# Reading a Three-Helix Binder Against an ANTAR Domain

The surface at stake is mostly helical: a long stretch mixing greasy and polar side chains, the loop that follows it, and a short patch further along with an exposed tryptophan. It belongs to an ANTAR domain-containing protein from Streptomyces; ANTAR domains are best known for binding RNA. The binder is an 86-residue minibinder made of three helices.

Target sequence: MTSDTRCQAEELQNENAQLKETMRTHAVVDQAVGIILALGQLTPEEGRDVLDGVSETTGIKLRHVSELIVDWARTGQLCSDIRTALDHQLTQHAPPAPAGE

Starting binder: PPSIREIIFEIALTTAERIARELRASEDARDREDLRRRLRYVGYYIFFQLTGGDFELAHRLIDELVRRASEAGGEDIREFIRRIAQ

The two are predicted to dock like this:
Amino acid sequence: MTSDTRCQAEELQNENAQLKETMRTHAVVDQAVGIILALGQLTPEEGRDVLDGVSETTGIKLRHVSELIVDWARTGQLCSDIRTALDHQLTQHAPPAPAGE
Amino acid sequence: PPSIREIIFEIALTTAERIARELRASEDARDREDLRRRLRYVGYYIFFQLTGGDFELAHRLIDELVRRASEAGGEDIREFIRRIAQ
Repeated sequence: MTSDTRCQAEELQNENAQLKETMRTHAVVDQAVGIILALGQLTPEEGRDVLDGVSETTGIKLRHVSELIVDWARTGQLCSDIRTALDHQLTQHAPPAPAGE
Repeated sequence: PPSIREIIFEIALTTAERIARELRASEDARDREDLRRRLRYVGYYIFFQLTGGDFELAHRLIDELVRRASEAGGEDIREFIRRIAQ
């Protein structure tokens, strides 16, 4: 009976650790969306589409693309392959230029 | 010339200011909710940068930013962000 209580505590600790990791992943993706939204004057949905497009184009997982973009905003450093993919996706989602601009 | 970091951060501040102005000018509930959501995303970048990745503090500051931006006669959100930055 005592072992059941200890086992429950371990399960709660594992679930807590998993929740914290999920929250960190969500937060870094949201940070990257925030950067892209500002750079491209996009909606959050469009900003997420840009991230997804960079991930698909480069073959790098979404979380890691997000980390690289967030790091770029802090350090100014971004691999040219990632930067090229990002610029391409931003262009694909940009609204058409108004006439006369 | 300003660094890439400085450029991106200033663009984010300017974007947050524009969203706050639009939020305060809007009377449409759907539009206001969309603007709060956009502001929250910009806030993720701003406050995770400013707090050095302090998850709980950054979220509290994001919530406070959105609250201040939503209030009529609201405070200058750039001033709010600058106070956090020091």

On the target, the covered stretch runs from M23 to E45, and the second patch from W72 to G76. The binder's helix 1 lays I4, R5 and I8 along the second patch, while I11 and T15 meet A38. Helix 2 supplies R37, R38, Y41, Y44, Y45 and F48, which reach from P44 and E45 back to A27. Helix 3 adds F55, against M23 and A27.

Both the structures and the verdicts here are computed, not measured in a laboratory. Each trial changes the template, meaning the best design so far, and is compared with it.

## Trial 1: I8->L

I8 sits on the binder's helix 1, against W72 and A73 of the target. The edit swaps it for leucine, equally greasy and almost the same size, but branched at a different point.

The variant comes out far behind in the prediction, and the template keeps I8. L8 still touches A73 but trades W72 for L39. Since greasiness hardly changes, side-chain shape is the likelier issue.

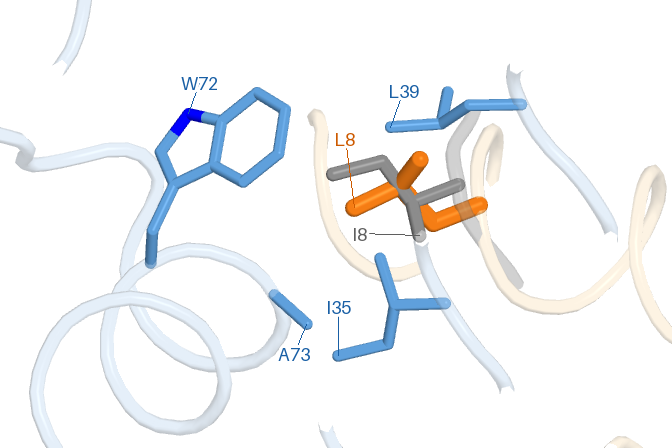
Close-up of I8->L, with the old side chain in gray, the new one in orange and target residues I35, L39, W72 and A73 in blue. Only one of the repeated predictions is pictured each time, with dashes for its possible hydrogen bonds; only those that persist from model to model count as bonds in the text.

## Trial 2: I11->V/Y44->F/Y45->V

Three contact residues change together. I11 touches A38; Y44 lies over A27, D30 and Q31; Y45 packs against I35 and A73. The edits shorten I11, strip the hydroxyl from Y44 and replace the Y45 ring with a small valine.

Predicted affinity falls sharply, so the template stands. The model no longer places the binder with confidence, leaving no new contacts to read. Lost bulk at 45 may contribute, but the three edits can't be separated here.

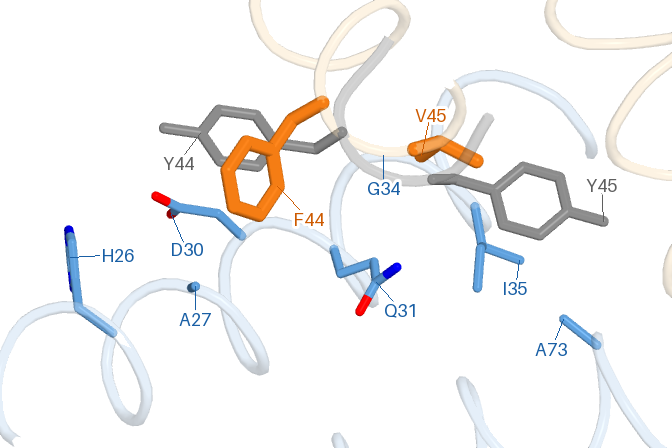
Close-up of Y44->F and Y45->V near target residues A27, D30, Q31, I35 and A73.

## Trial 3: D31->E

D31 is on the binder's helix 2 but has no steady contact with the target. Glutamate keeps the negative charge and adds one carbon of length.

This variant outperforms the template in silico, by a plain margin, and E31 is carried forward. The new side chain has no steady target contact either, so the interface doesn't explain the gain.

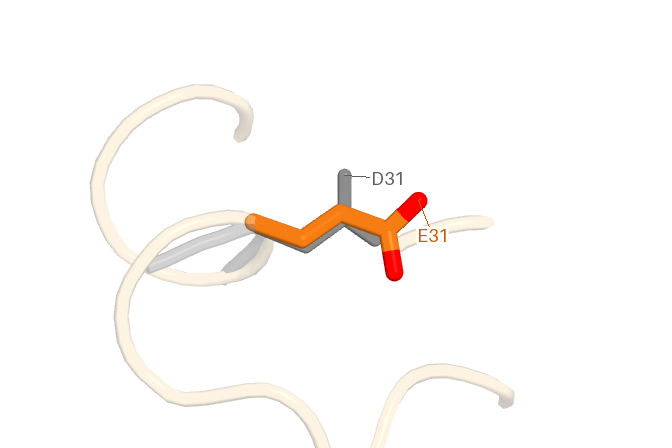
Close-up of D31->E, where no target residue is near enough to be drawn.

## Trial 4: R5->E/Y41->R

R5, on helix 1, packs along the target's R74. Y41, on helix 2, covers D30, V33 and P44. One edit reverses a charge; the other exchanges an aromatic ring for a long, charged chain.

The pair lands far behind in the prediction and is dropped. The complex has no trustworthy placement. Arginine at 41 would put a charge beside V33 and P44, a plausible cost, though the share due to E5 is unknown.

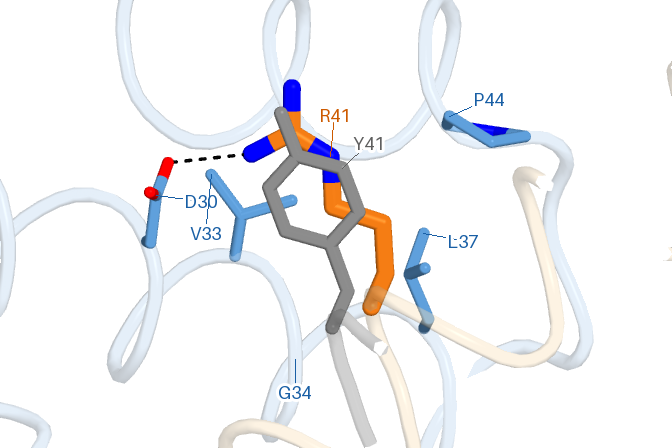
Close-up of Y41->R beside target residues D30, V33, L37 and P44.

## Trial 5: I8->L/I11->A/R18->T

All three positions are on helix 1. I8 touches W72 and A73, I11 touches A38, and R18 forms a hydrogen bond to the target's Q41. The edits reshape the first, shrink the second and shorten the third.

In silico, the triple edit underperforms the template by a wide margin, and the template is unchanged. L8 now reaches I35, L39, W72 and A73, but A11 only grazes A38, T18 loses its link to Q41, and T15 drops its contact with A38. Thinner packing around A38 is a reasonable suspect, with no single edit isolated.

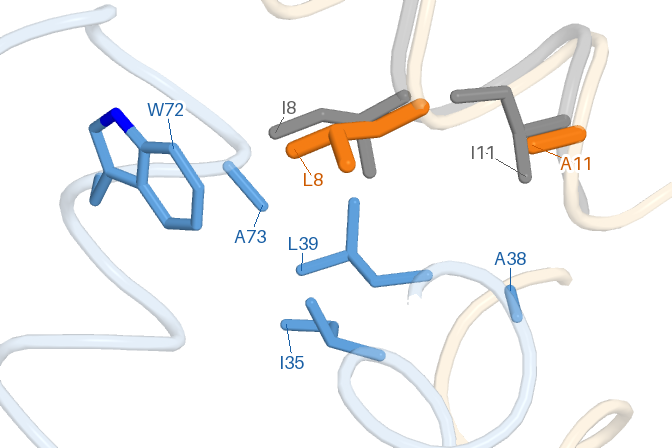
Close-up of I8->L and I11->A near target residues I35, A38, L39, W72 and A73.

## Trial 6: R38->A/Q49->E

Both residues are on helix 2. R38 packs on P44 of the target, and Q49 makes only slight contact with A73. The edits trim a long charged chain to a methyl group and turn a neutral amide into an acid.

The variant comes out plainly ahead in the prediction, so A38 and E49 join the template. A38 of the binder still touches P44, and E49 forms a salt bridge with R74, while I4 gives up W72. Opposite charges at 49 and R74 could help, but the credit can't be divided between the two edits.

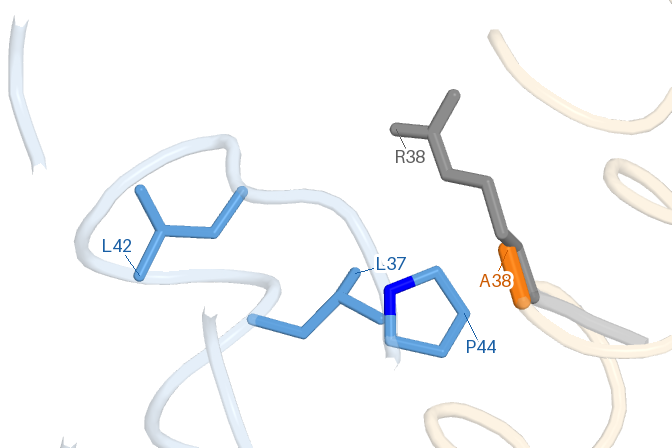
Close-up of R38->A next to target residues L37, L42 and P44.

## Trial 7: R5->Q

R5 is tried alone this time. It packs on R74, a meeting of two positive charges, and glutamine removes the binder's charge while keeping a fairly long polar chain.

Predicted affinity is essentially level, and the template stays as it is. Q5 touches both A73 and R74. The position seems to tolerate losing its charge, perhaps because a polar chain of similar reach remains.

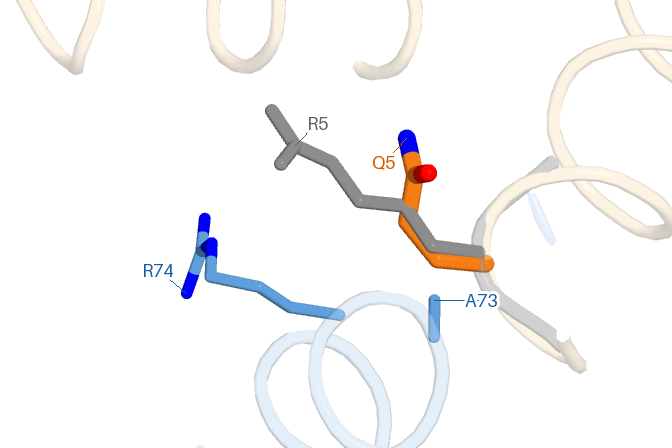
Close-up of R5->Q against target residues A73 and R74.

## Trial 8: Y41->L/Y44->L/E49->K

Two helix 2 tyrosines become leucines, and an acid becomes a base. Y41 covers D30, V33, L37 and P44; Y44 covers A27, D30 and Q31; E49 holds its salt bridge with R74.

The variant falls behind in the prediction, plainly but not drastically, and isn't kept. L41 loses V33, L44 keeps its three neighbors, and K49 merely brushes A73. I4 regains W72 as F48 lets go of A27. Lysine facing R74 replaces attraction with like charge, one possible cost among three edits.

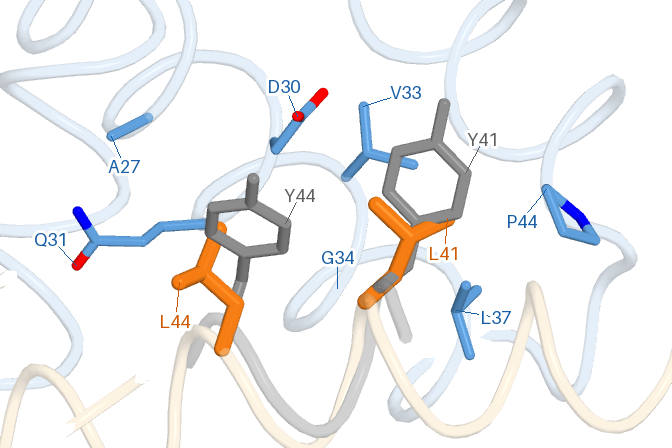
Close-up of Y41->L and Y44->L over target residues A27, D30, Q31, V33, L37 and P44.

## Trial 9: Y45->R

Y45 packs its ring against I35 and A73. Arginine matches its reach but brings a positive charge in place of an aromatic face.

Alone, this edit makes predicted affinity fall steeply, and the template keeps Y45. No reliable placement emerges. A charge set against greasy I35 and A73 is the likely problem.

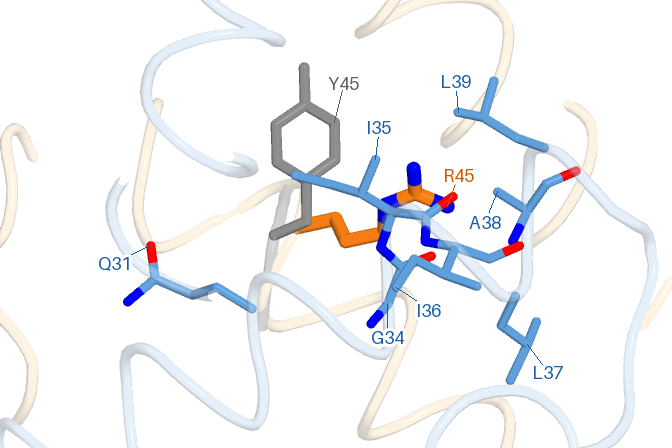
Close-up of Y45->R, laid onto the template's pose, near target residues Q31, G34, I35 and A38.

## Trial 10: Y44->F

Y44 touches A27, D30 and Q31. Phenylalanine keeps the ring and removes only the hydroxyl.

That small edit leaves the variant far behind in the prediction, and Y44 remains. The contacts don't show why: F44 touches the same three residues, T15 and R18 both gain hydrogen bonds to Q41, and Y45 reaches Q31. The missing hydroxyl, in a spot beside polar D30 and Q31, is the natural suspect.

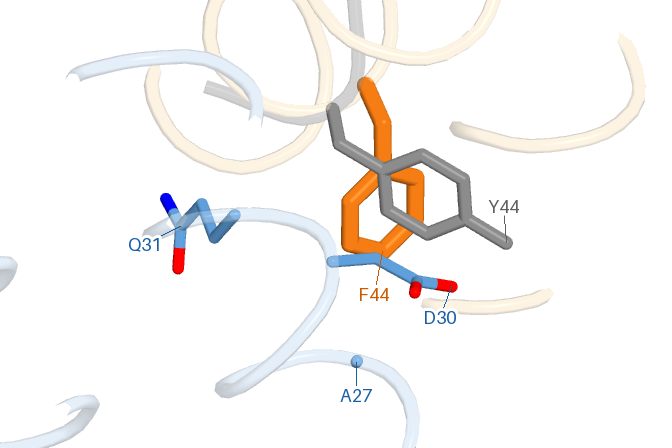
Close-up of Y44->F over target residues A27, D30 and Q31.

## Trial 11: E49->I/G53->A/F55->Y

E49 pairs with R74. G53, in the loop before helix 3, has no steady target contact. F55 packs on M23, R24 and A27. The edits make 49 greasy, add a methyl group at 53 and put a hydroxyl on the ring at 55.

The combination greatly underperforms in silico and is set aside. I49 still packs on R74 but without a charge pair, and Y55 retains only M23. A polar group added at a largely greasy contact may hurt, though the loop edit could matter as much.

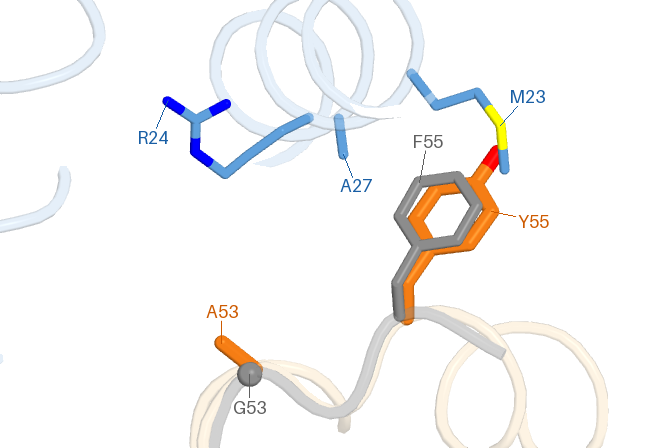
Close-up of G53->A and F55->Y near target residues M23, R24 and A27.

## Trial 12: Y44->H/Y45->L

The neighboring tyrosines change together. Y44 touches A27, D30 and Q31, and Y45 touches I35 and A73. Histidine keeps a polar ring at 44; leucine keeps 45 greasy but gives up the aromatic ring.

Predicted affinity drops by a large margin, so both tyrosines stay. The modelled complex is too uncertain to yield contacts. Losing the broad ring at 45 may be part of it, but the pair leaves that open.

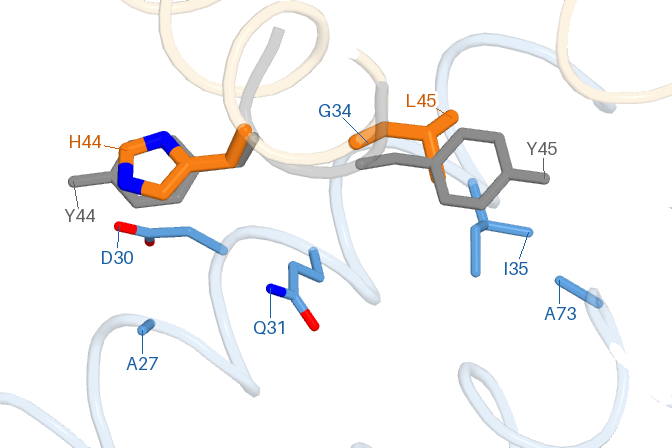
Close-up of Y44->H and Y45->L around target residues A27, D30, Q31, I35 and A73.

## Trial 13: I8->K/Y41->F/E49->L

I8 lies against W72 and A73, Y41 against D30, V33, L37 and P44, and E49 against its partner R74. The edits put a charge at 8, remove the hydroxyl at 41 and make 49 greasy.

The variant ends up far behind in the prediction, leaving the template intact. Its pose can't be relied on. Lysine in the greasy I8 spot is a sensible suspect, but nothing here isolates it.

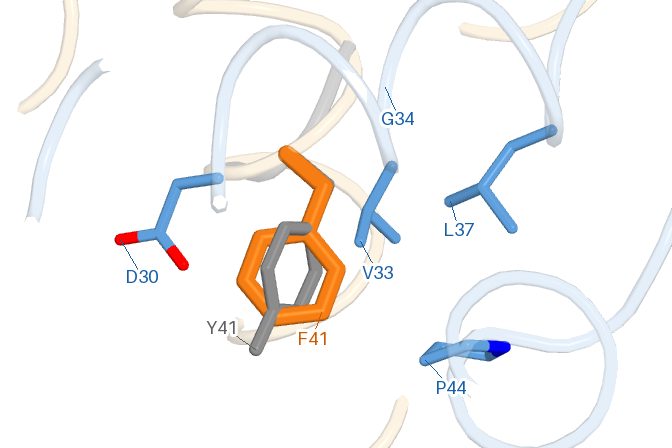
Close-up of Y41->F beside target residues D30, V33, L37 and P44.

## Trial 14: E49->P

E49 sits within helix 2 and forms the salt bridge with R74. Proline removes the charge and is poorly suited to the middle of a helix.

In silico, the variant underperforms badly, and E49 stays. The model gives no dependable interface. Disruption of the helix, which also carries Y41, Y44 and Y45, is the likeliest reason.

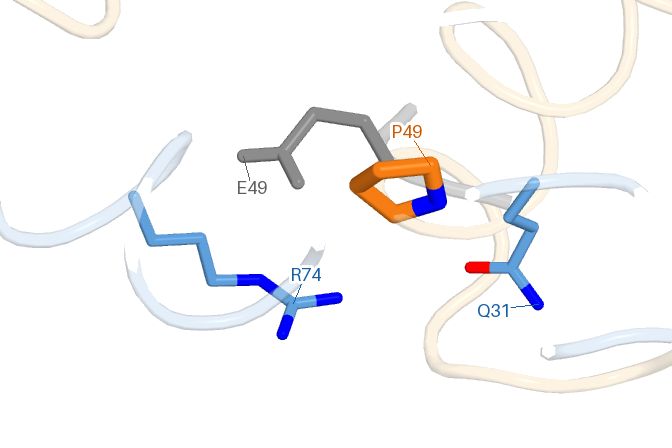
Close-up of E49->P, laid onto the template's pose, near target residues Q31 and R74.

## Trial 15: V42->F

V42, on helix 2, packs on the target's L37. Phenylalanine is also greasy but much larger.

Predicted affinity falls heavily, and the template retains V42. No convincing placement survives. With greasiness preserved, the extra bulk probably doesn't fit.

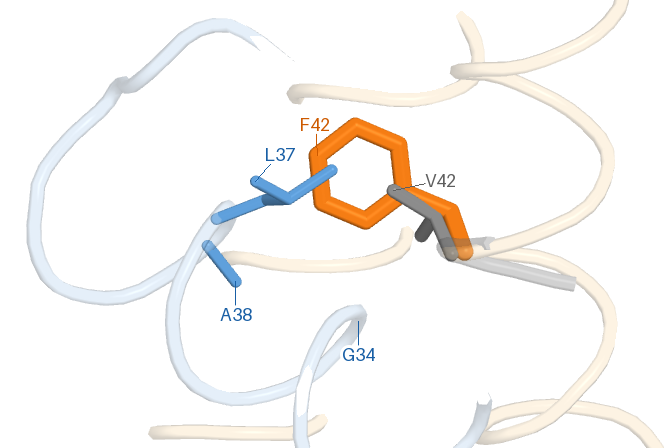
Close-up of V42->F near target residues G34, L37 and A38.

## Trial 16: R5->K/T15->F/Y44->S

R5 packs on R74, T15 on A38, and Y44 on A27, D30 and Q31. The edits keep the positive charge at 5, place a large aromatic ring at 15 and cut 44 down to a small side chain that still has a hydroxyl.

The trio plainly outperforms the template in silico, and all three edits are carried forward. K5 stays on R74, F15 spreads over L37, A38 and Q41, and S44 keeps D30 and Q31 but releases A27. R18 gains a hydrogen bond to Q41, and Y45 reaches Q31. The larger greasy contact at 15 is an appealing explanation, not an isolated one.

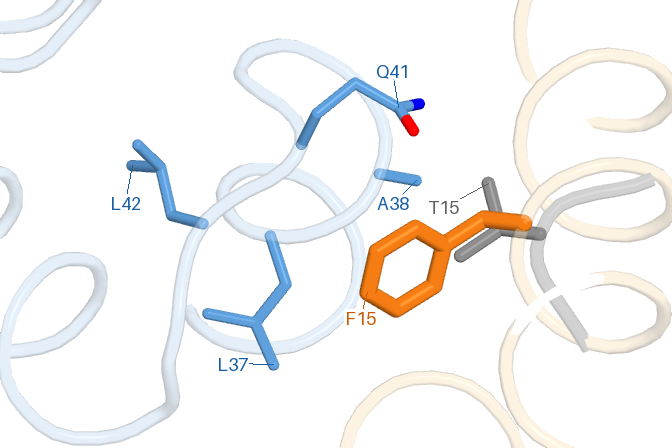
Close-up of T15->F over target residues L37, A38, Q41 and L42.

## Trial 17: I11->Y/Y45->L/F55->L

I11 packs on A38 and L39, Y45 on Q31, I35 and A73, and F55 on M23 and A27. One position gains a ring and two lose theirs.

The result is far behind in the prediction, so none of the edits is kept. The model can't settle the complex. Fewer aromatic contacts at 45 and 55, or excess bulk at 11, could each contribute.

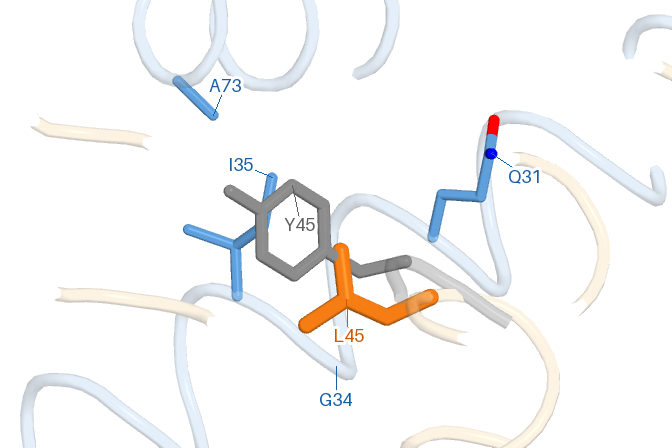
Close-up of Y45->L near target residues Q31, G34, I35 and A73.

## Trial 18: R18->N/E49->Q

R18 hydrogen-bonds to Q41, and E49 forms a salt bridge with R74. Both edits remove a charge while keeping the side chain polar.

Predicted affinity barely moves, and the template is retained. N18 has no steady target contact, and Q49 only skims A73. Together the two polar links appear dispensable, perhaps because the greasy contacts persist.

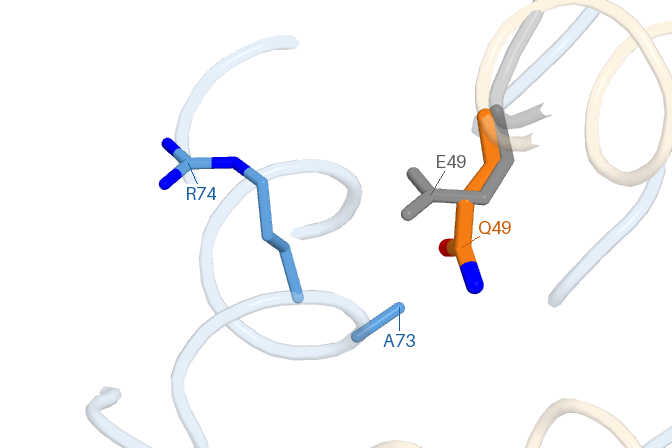
Close-up of E49->Q near target residues A73 and R74.

## The design that comes out on top

The best design overall is the template formed in trial 16, with D31->E, R38->A, Q49->E, R5->K, T15->F and Y44->S. It comes out far ahead of the start in the prediction, with a confidently modelled interface.

Final binder: PPSIKEIIFEIALTFAERIARELRASEDAREREDLRRALRYVGSYIFFELTGGDFELAHRLIDELVRRASEAGGEDIREFIRRIAQ

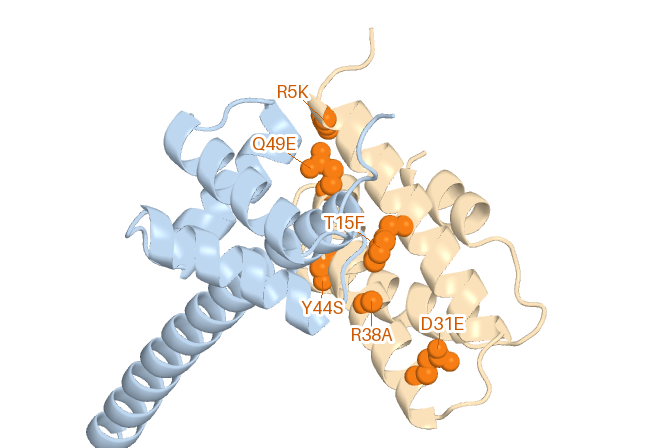
The whole final complex, with the target in pale blue, the binder in pale orange and side chains that differ from the start shown as orange spheres.

## What this target wants from a binder

The predictions favor a greasy core with selective polar contacts. On the binder, isoleucine at 8 suits W72 and A73; even leucine alone is heavily penalized. Position 45 favors tyrosine against I35 and A73: arginine alone fails in the prediction, as do the combinations with valine or leucine. Valine at 42 fits L37 where phenylalanine doesn't.

Keeping I11, Y41 and F55 is also favored, with more doubt, because their replacements were tried only in combinations. Phenylalanine at 15 looks promising over L37 and A38, but it arrived with two other edits.

Near D30 and Q31, position 44 seems to want a hydroxyl: losing it from tyrosine is costly, while serine belongs to the leading design. At 5, lysine, arginine and glutamine all look acceptable beside R74. At 49, glutamate can pair with R74, yet glutamine does about as well alongside R18->N, so that salt bridge looks optional. Proline there is best avoided.

One loose end remains: the binder's D34 sits close to the target's E45, like charge near like charge, and no trial tests it.